Client: A methionine on a helix of my target lies against tyrosines and another methionine from my binder. What surrounds it? The target is the SynChlorMet cassette protein ScmD from Marinilabiliaceae, and the binder is a 63-residue minibinder.

Target: MDVSLVYRKNERFVEKAIGEEKVLVPLTDNVADMNKVYNLNEVASFIYDAIDGVKSMADLKSVLLENYEVTEEVALNDIKYFITDMVDKGVLSIKS

Starting binder: DLMRIFRALLREVEASPELRRVFEEAREEYRRRYGEEIEEMSEEERLPMRIYMLLIVLIFYGP

Here is the predicted structure of the unmutated complex.
Amino acid sequence: MDVSLVYRKNERFVEKAIGEEKVLVPLTDNVADMNKVYNLNEVASFIYDAIDGVKSMADLKSVLLENYEVTEEVALNDIKYFITDMVDKGVLSIKS
Amino acid sequence: DLMRIFRALLREVEASPELRRVFEEAREEYRRRYGEEIEEMSEEERLPMRIYMLLIVLIFYGP
Repeated sequence: MDVSLVYRKNERFVEKAIGEEKVLVPLTDNVADMNKVYNLNEVASFIYDAIDGVKSMADLKSVLLENYEVTEEVALNDIKYFITDMVDKGVLSIKS
Repeated sequence: DLMRIFRALLREVEASPELRRVFEEAREEYRRRYGEEIEEMSEEERLPMRIYMLLIVLIFYGP
């Protein structure tokens, strides 16, 4: 995974904060999509909030390291896992 | 835990008579529009659907 890549949020997903967590759902008229409810835990919610279509994955790593007591390796792996999961769910996409 | 999320969102909606009314109207509209699909849903699909409806109400009609 190229750490210089920048990702963007799919505007068809809306969000609601619940404490330090977040829930994402697709804005859709298709009933089959209305059960796609994605809960983001605290760290995932933090990463999601940091994504602005400008920060690269390397930038997100730096932001995570500034706010959490984790190693650089753990931070990068967490971000890679989160981004892969969100791209698979259609929540994020590569901004070329 | 989806049940925890459901209860938290339901509490927010039920705290406002206006939001409760909007939620009941949304449920009825969804039943009219998607009743056959909803009737065929498994129990595992129903809780996420309820969460979905609560979220839509809170996002668009909440404070």

Consultant: That is target Met34. Binder helix 2 covers it and target Val31, helix 3 crosses the target's strands around Val25, and helix 1 reaches target Lys16, Ile18 and Glu21. All structures and binding outcomes here are computed, not measured. Each trial alters the best design so far, the template.

Client: The first trial is Arg4Phe/Glu12Tyr. Binder Arg4 and Glu12 form salt bridges with target Glu21 and Lys16, respectively. Is that favourable or unfavourable for binding?

Consultant: Strongly unfavourable, by prediction. The variant finds no reliable placement on the target. Aromatic rings cannot replace the charge pairing, which probably matters, though neither swap is isolated.

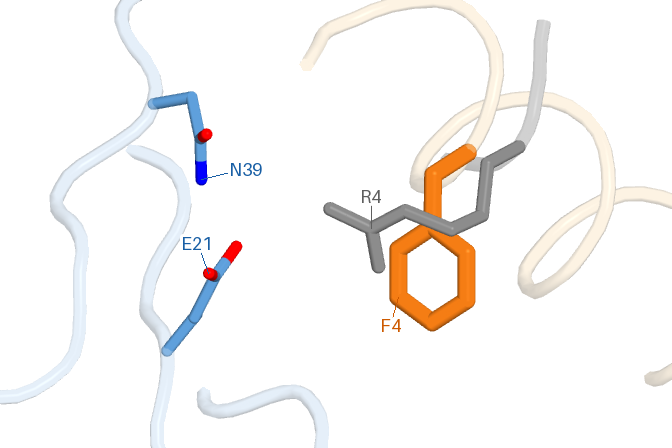
Arg4Phe near target Glu21 and Asn39, with the old side chain gray, the new one orange and target residues blue. In every panel, a dashed line is a polar contact in that particular model; the text goes by what most predictions agree on, which may be fewer bonds.

Client: In Ala8Ile/Pro48Ser, binder Ala8 only grazes target Ile18, and Pro48 rests on target Asn35. Is binding better or worse than the template's?

Consultant: Better, as modelled, and both swaps join the template. Ile8 packs against target Ile18, while Ser48 keeps the contact with target Asn35. The larger hydrophobic side chain plausibly fills a gap, but either swap could be responsible.

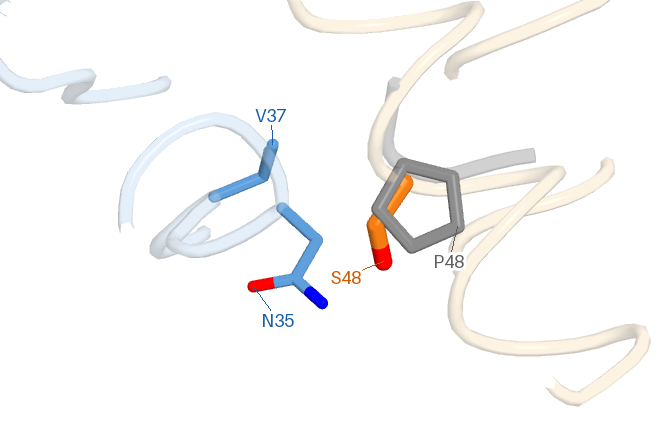
Pro48Ser beside target Asn35 and Val37.

Client: Binder Tyr34 lies against target Val31 and Met34. What is the expected outcome of Tyr34His?

Consultant: Probably diminished binding. His34 keeps target Val31 but loses target Met34, and binder Tyr30 now also meets that valine. The smaller, more polar ring seems to cover this hydrophobic patch less well.

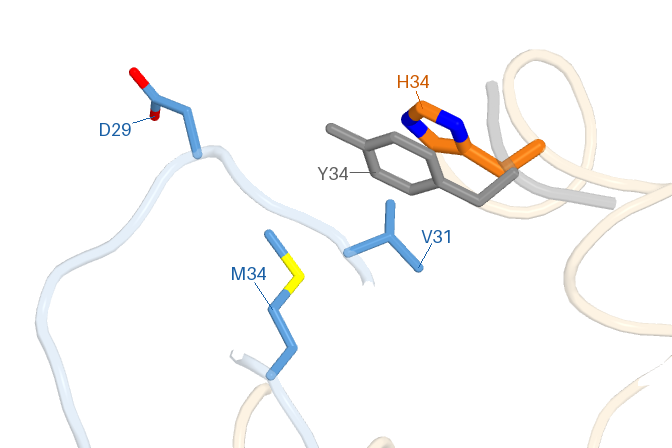
Tyr34His with target Asp29, Val31 and Met34.

Client: What would you expect Leu9Phe/Tyr52Trp to do to binding strength? Binder Leu9 touches target Lys16 and Ile18. Tyr52 sits against target Val25, Pro26 and Met34, and hydrogen-bonds to that proline's backbone.

Consultant: Probably weaken it greatly. No dependable bound arrangement emerges. Both swaps add bulk at packed positions, so crowding in this template is possible, but I cannot assign it to either one.

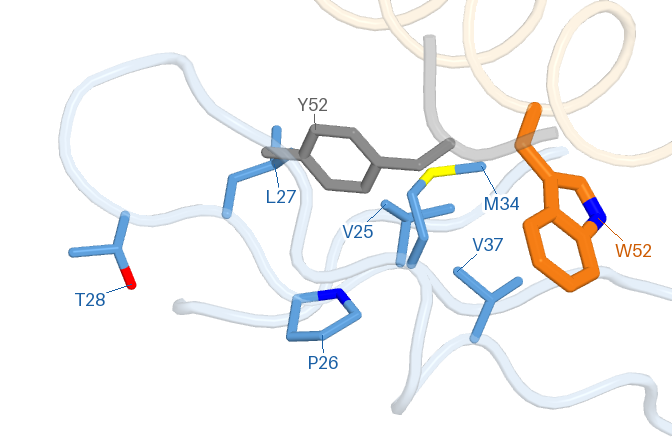
Tyr52Trp among target Val25, Pro26, Leu27, Thr28, Met34 and Val37.

Client: Which way does Leu9Ile/Glu12Phe shift affinity? Binder Leu9 contacts target Lys16 and Ile18, and Glu12 pairs with the same lysine.

Consultant: Downward; predicted affinity drops sharply, and the binder's position becomes uncertain. Phenylalanine removes the lysine's charge partner, while isoleucine branches close to the backbone and may fit the helix less well. Either could contribute.

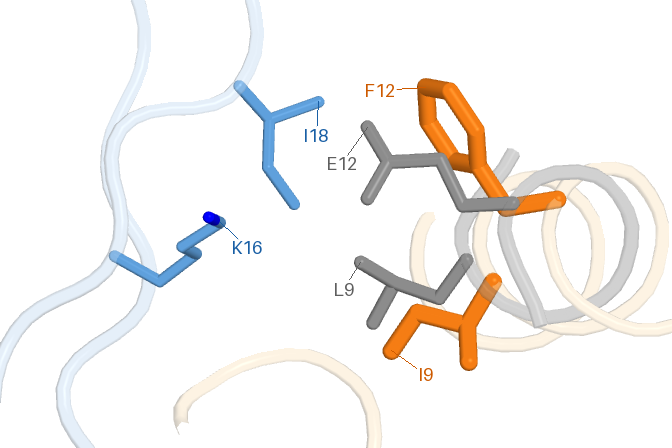
Leu9Ile/Glu12Phe beside target Lys16 and Ile18.

Client: Glu12Ala/Ile51Asn changes that partner of target Lys16, along with binder Ile51, which leans on target Val37. My colleague thinks it binds more poorly than the template. Is that true?

Consultant: Yes, far more poorly in the prediction, with no convincing complex. Alanine cannot form the salt bridge, and asparagine offers a polar amide to a hydrophobic valine. Every trial removing Glu12 so far fares badly, but always with a second swap, so its importance remains an inference.

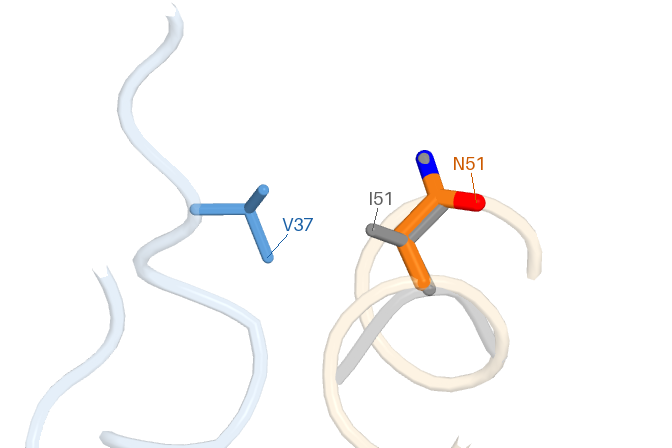
Ile51Asn near target Val37, with the variant laid onto the earlier design's pose.

Client: Tyr34Ser returns to the binder tyrosine over target Val31 and Met34. Favourable or unfavourable?

Consultant: Unfavourable, as computed. Ser34 hardly reaches target Val31 and no longer meets target Met34. Serine retains a hydroxyl, but it is apparently too short to stand in for the ring.

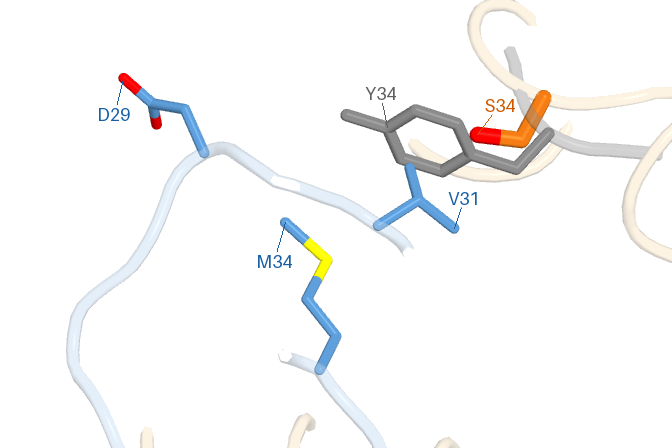
Tyr34Ser with target Asp29, Val31 and Met34.

Client: Binder Leu58 just brushes target Lys16, and Ile59 rests on target Val14. Does Leu58Met/Ile59Asp leave binding better or worse?

Consultant: Much worse, by prediction, and no placement is trustworthy. Burying aspartate's charge against a valine would be costly, which makes it my main suspect, though the methionine is not cleared.

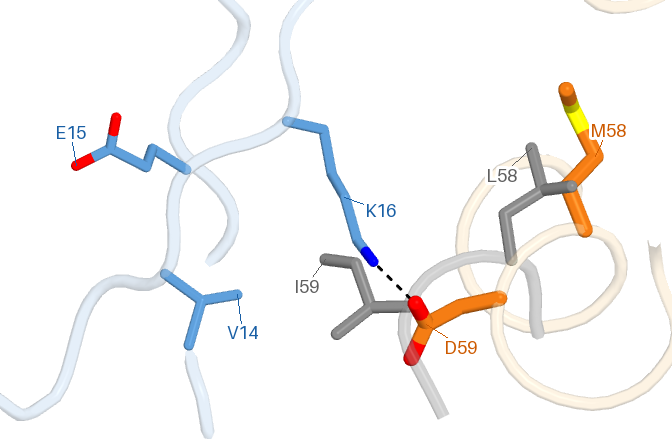
Leu58Met/Ile59Asp near target Val14, Glu15 and Lys16.

Client: What outcome is expected from Tyr34Asp, again replacing the ring that covers target Val31 and Met34?

Consultant: Probably diminished binding. Asp34 touches target Val31 alone. Histidine, serine and aspartate all lose the methionine contact, suggesting that reach and hydrophobic surface explain more than charge does.

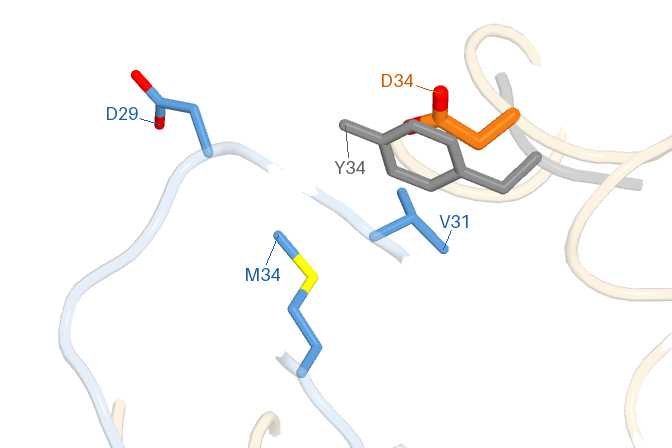
Tyr34Asp with target Asp29, Val31 and Met34.

Client: Binder Tyr52 contacts target Val25, Pro26 and Met34, with its hydrogen bond to the proline's backbone. What should Tyr52Val do to binding, if anything?

Consultant: Probably weaken it severely, going by the model. Val52 still meets target Val25 and Met34, but loses the proline contact and the hydrogen bond. Binder Tyr34 and Met49 also come off target Met34, and binder Glu37 off target Val31. The large ring appears to support the packing around it.

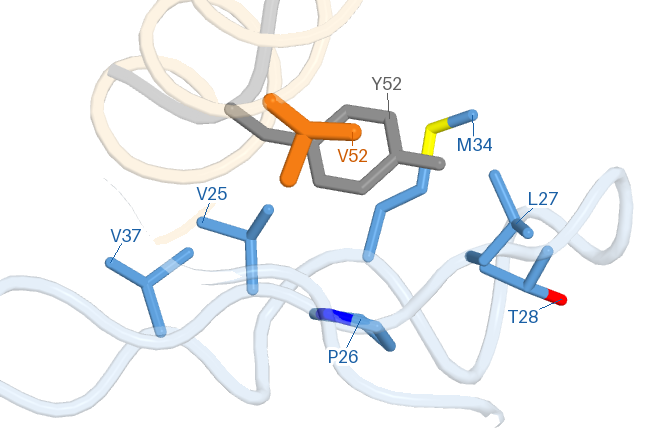
Tyr52Val among target Val25, Pro26, Leu27, Thr28, Met34 and Val37.

Client: Neither binder arginine in Arg27Lys/Arg50Leu makes lasting contact with the target. In which direction does affinity move?

Consultant: Downward; computed affinity drops. The new side chains make no lasting contact either, so the interface contacts do not explain this result.

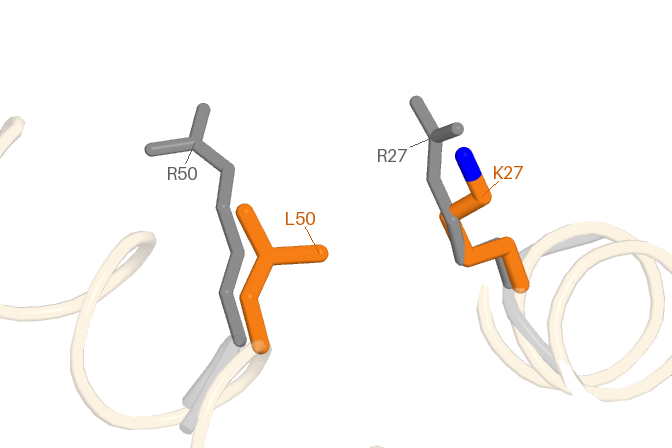
Arg27Lys/Arg50Leu, with no target residue close enough to be drawn.

Client: Tyr34Trp/Gly62Ser replaces the ring on target Val31 and Met34, plus a binder loop glycine with no regular target contact. Is my colleague correct to expect poorer binding?

Consultant: No, it is predicted to bind more strongly, and both swaps enter the template. Trp34 keeps target Val31 and Met34, while Ser62 has no consistent partner. A broader ring plausibly covers the patch better, which fits the losses with smaller residues, although its effect is not separated from the serine's.

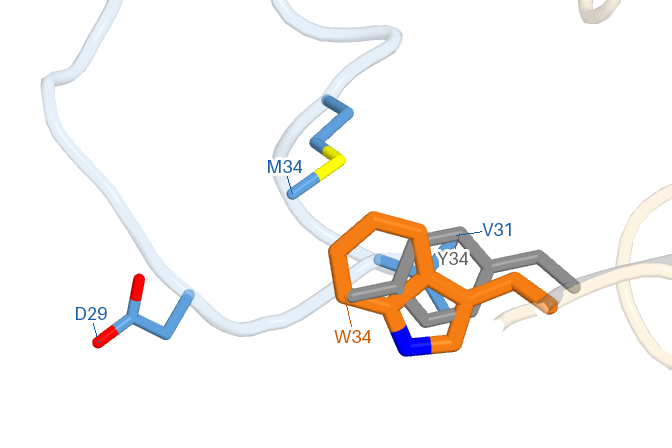
Tyr34Trp with target Asp29, Val31 and Met34.

Client: Binder Ile5 nestles against target Val23 and Asn39, and Met41, in a loop, skims target Val31. Is Ile5Arg/Met41Val favourable or unfavourable?

Consultant: Highly unfavourable in the prediction, which yields no well-defined complex. A long, charged arginine probably suits the spot beside target Val23 poorly, but the loop swap may share the blame.

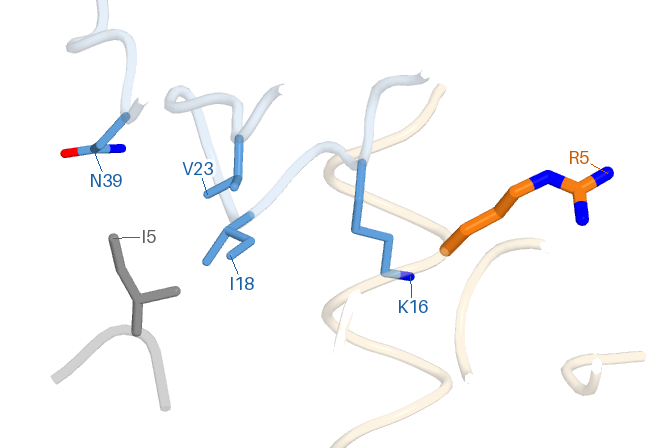
Ile5Arg near target Lys16, Ile18, Val23 and Asn39, with the variant laid onto the earlier design's pose.

Client: Binder Leu55 presses on target Lys16, Val23 and Val25. Is binding better or worse with Leu55His?

Consultant: Far worse, as modelled. His55 retains only target Val25. Binder Ile59 gains target Lys16 and Val25, and binder Met41 gains target Val31, but helix 1 suffers: Ile5 loses target Val23, and Ile8 and Leu9 lose target Ile18. A rigid, polar ring seems to disturb how the helices sit on the strands.

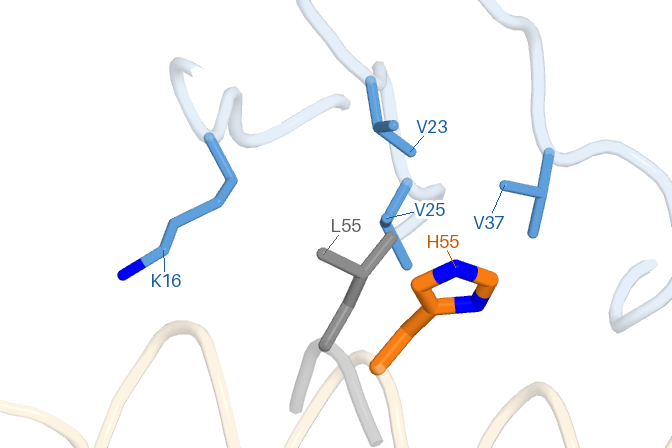
Leu55His among target Lys16, Val23, Val25 and Val37.

Client: What is the expected outcome of Ser48Val, where the binder serine touches target Asn35?

Consultant: Probably diminished binding. Val48 touches target Asn35 and Val37, but binder Ile51 loses its hold on the latter. The new contact may simply displace a more useful one.

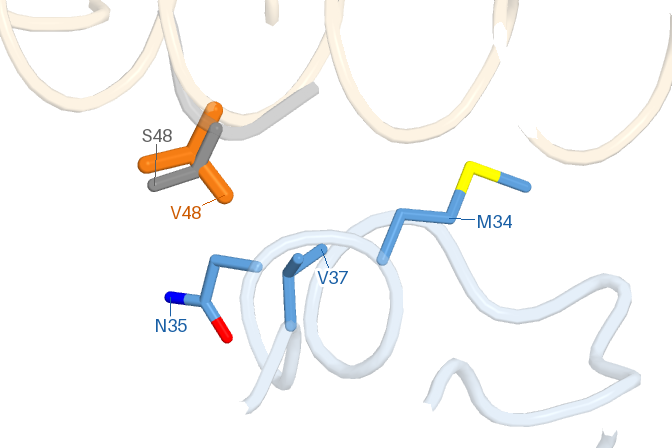
Ser48Val beside target Met34, Asn35 and Val37.

Client: What would Leu55Ala do to binding strength? This is again the binder leucine against target Lys16, Val23 and Val25.

Consultant: Probably strengthen it greatly, according to the prediction, so it joins the template. Ala55 touches only target Val25, but binder Ile56 now reaches that valine too, and Ile59 adds target Glu15 and Lys16. The gain comes even though Ile5 loses target Val23 and Tyr52 loses its hydrogen bond to target Pro26. I infer that a small side chain lets helix 3 settle closer, which neither leucine nor histidine allows.

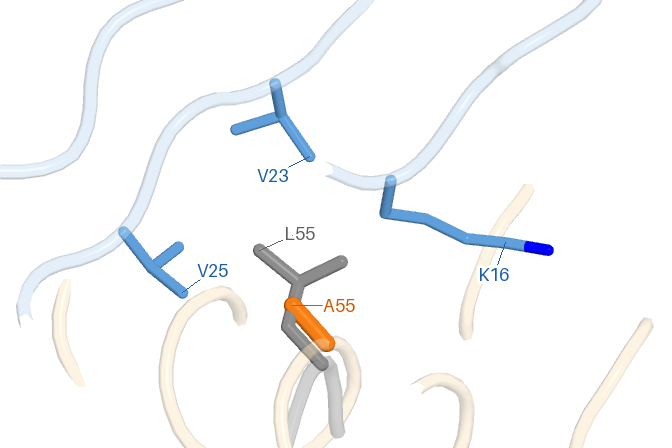
Leu55Ala with target Lys16, Val23 and Val25.

Client: In Arg27Lys/Ala55Leu, binder Arg27 has no persistent target contact and Ala55 sits on target Val25. Which way does affinity go?

Consultant: Downward; predicted affinity falls steeply. Leu55 regains target Lys16 and Val23, Ile5 regains target Val23, and Tyr52 again hydrogen-bonds to target Pro26. However, packing is lost between Ile5 and target Ile18, Tyr52 and target Pro26, and Ile56 and target Val25. This largely mirrors the previous trial, pointing to leucine's bulk, though the lysine may contribute.

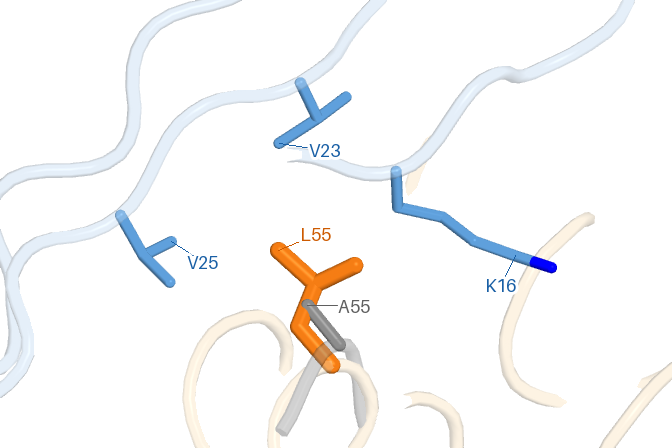
Ala55Leu with target Lys16, Val23 and Val25.

Client: Binder Leu2 lightly touches target Val37. Tyr52 lies on target Val25, Pro26 and Met34, and in this template hydrogen-bonds to the backbone of target Thr28. Does Leu2Val/Tyr52Trp bind more poorly, as my colleague thinks?

Consultant: No, predicted binding is comparable, and the template stays. Val2 has no stable contact. Trp52 keeps the tyrosine's packing partners, adds target Val37 and hydrogen-bonds to the backbone of target Pro26 instead, while binder Ile56 loses target Val25. Since tryptophan is tolerated here, the Leu9Phe/Tyr52Trp result may reflect the phenylalanine or the older template, which still has Leu55.

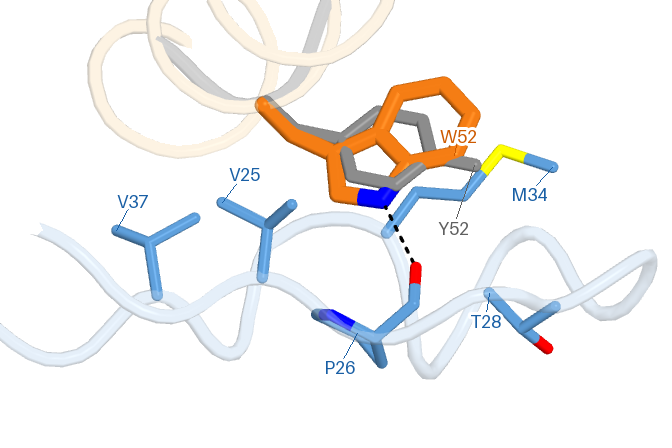
Tyr52Trp among target Val25, Pro26, Thr28, Met34 and Val37.

Client: Binder Glu45 rests against target Asn35, and Met53 has no sustained target contact. Is Glu45Gln/Met53Leu favourable or unfavourable?

Consultant: Neither; it looks neutral in the prediction, and the template is unchanged. Gln45 keeps target Asn35, and Leu53 gains no partner. That contact apparently does not need a negative charge.

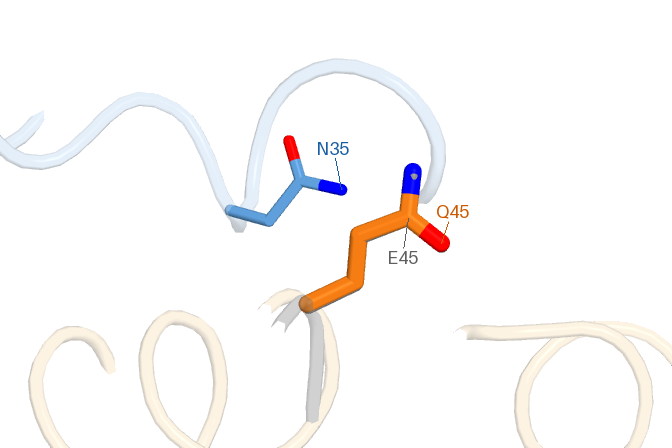
Glu45Gln beside target Asn35.

Client: Which design is best overall?

Consultant: The one carrying Ala8Ile/Tyr34Trp/Pro48Ser/Leu55Ala/Gly62Ser. It is predicted to bind far better than the start, with a confidently modelled interface.

Final binder: DLMRIFRILLREVEASPELRRVFEEAREEYRRRWGEEIEEMSEEERLSMRIYMLAIVLIFYSP

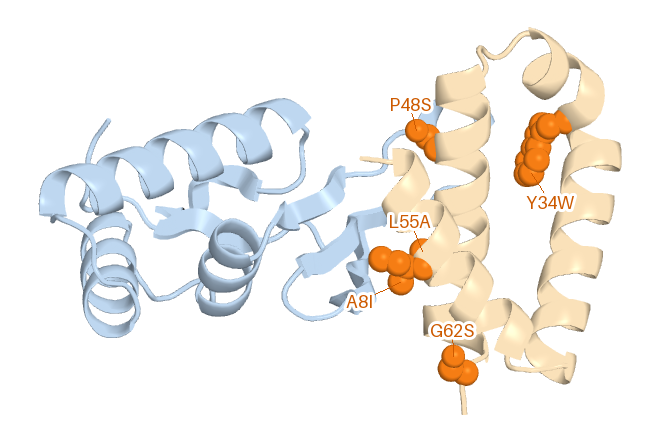
The whole final complex, with the target pale blue, the binder pale orange and side chains that differ from the start as orange spheres.

Client: So what does this target want from a binder?

Consultant: The predictions favour large aromatics around target Met34. At binder position 34, that means tryptophan or tyrosine, which also covers target Val31. At 52, it means tyrosine, or tryptophan in the Ala55 setting, packing on target Val25 and Pro26 and hydrogen-bonding to the nearby backbone. Binder position 55 does best small: alanine gives the clearest gain from a single swap, apparently by letting Ile56 and Ile59 lie closer to the target's strands.

The evidence elsewhere comes mostly from paired swaps and is less certain. It favours aliphatic side chains at binder positions 5, 8 and 9 around target Ile18, at 51 against target Val37, and at 59 against target Val14. It also favours keeping binder Arg4 and Glu12 opposite target Glu21 and Lys16.

On the binder, the predictions argue against smaller polar residues at 34, valine at 48 or 52, leucine or histidine at 55, and charged or polar groups at the aliphatic positions. They also favour judging a swap by its neighbours, since a side chain can gain contacts while the interface as a whole gets worse.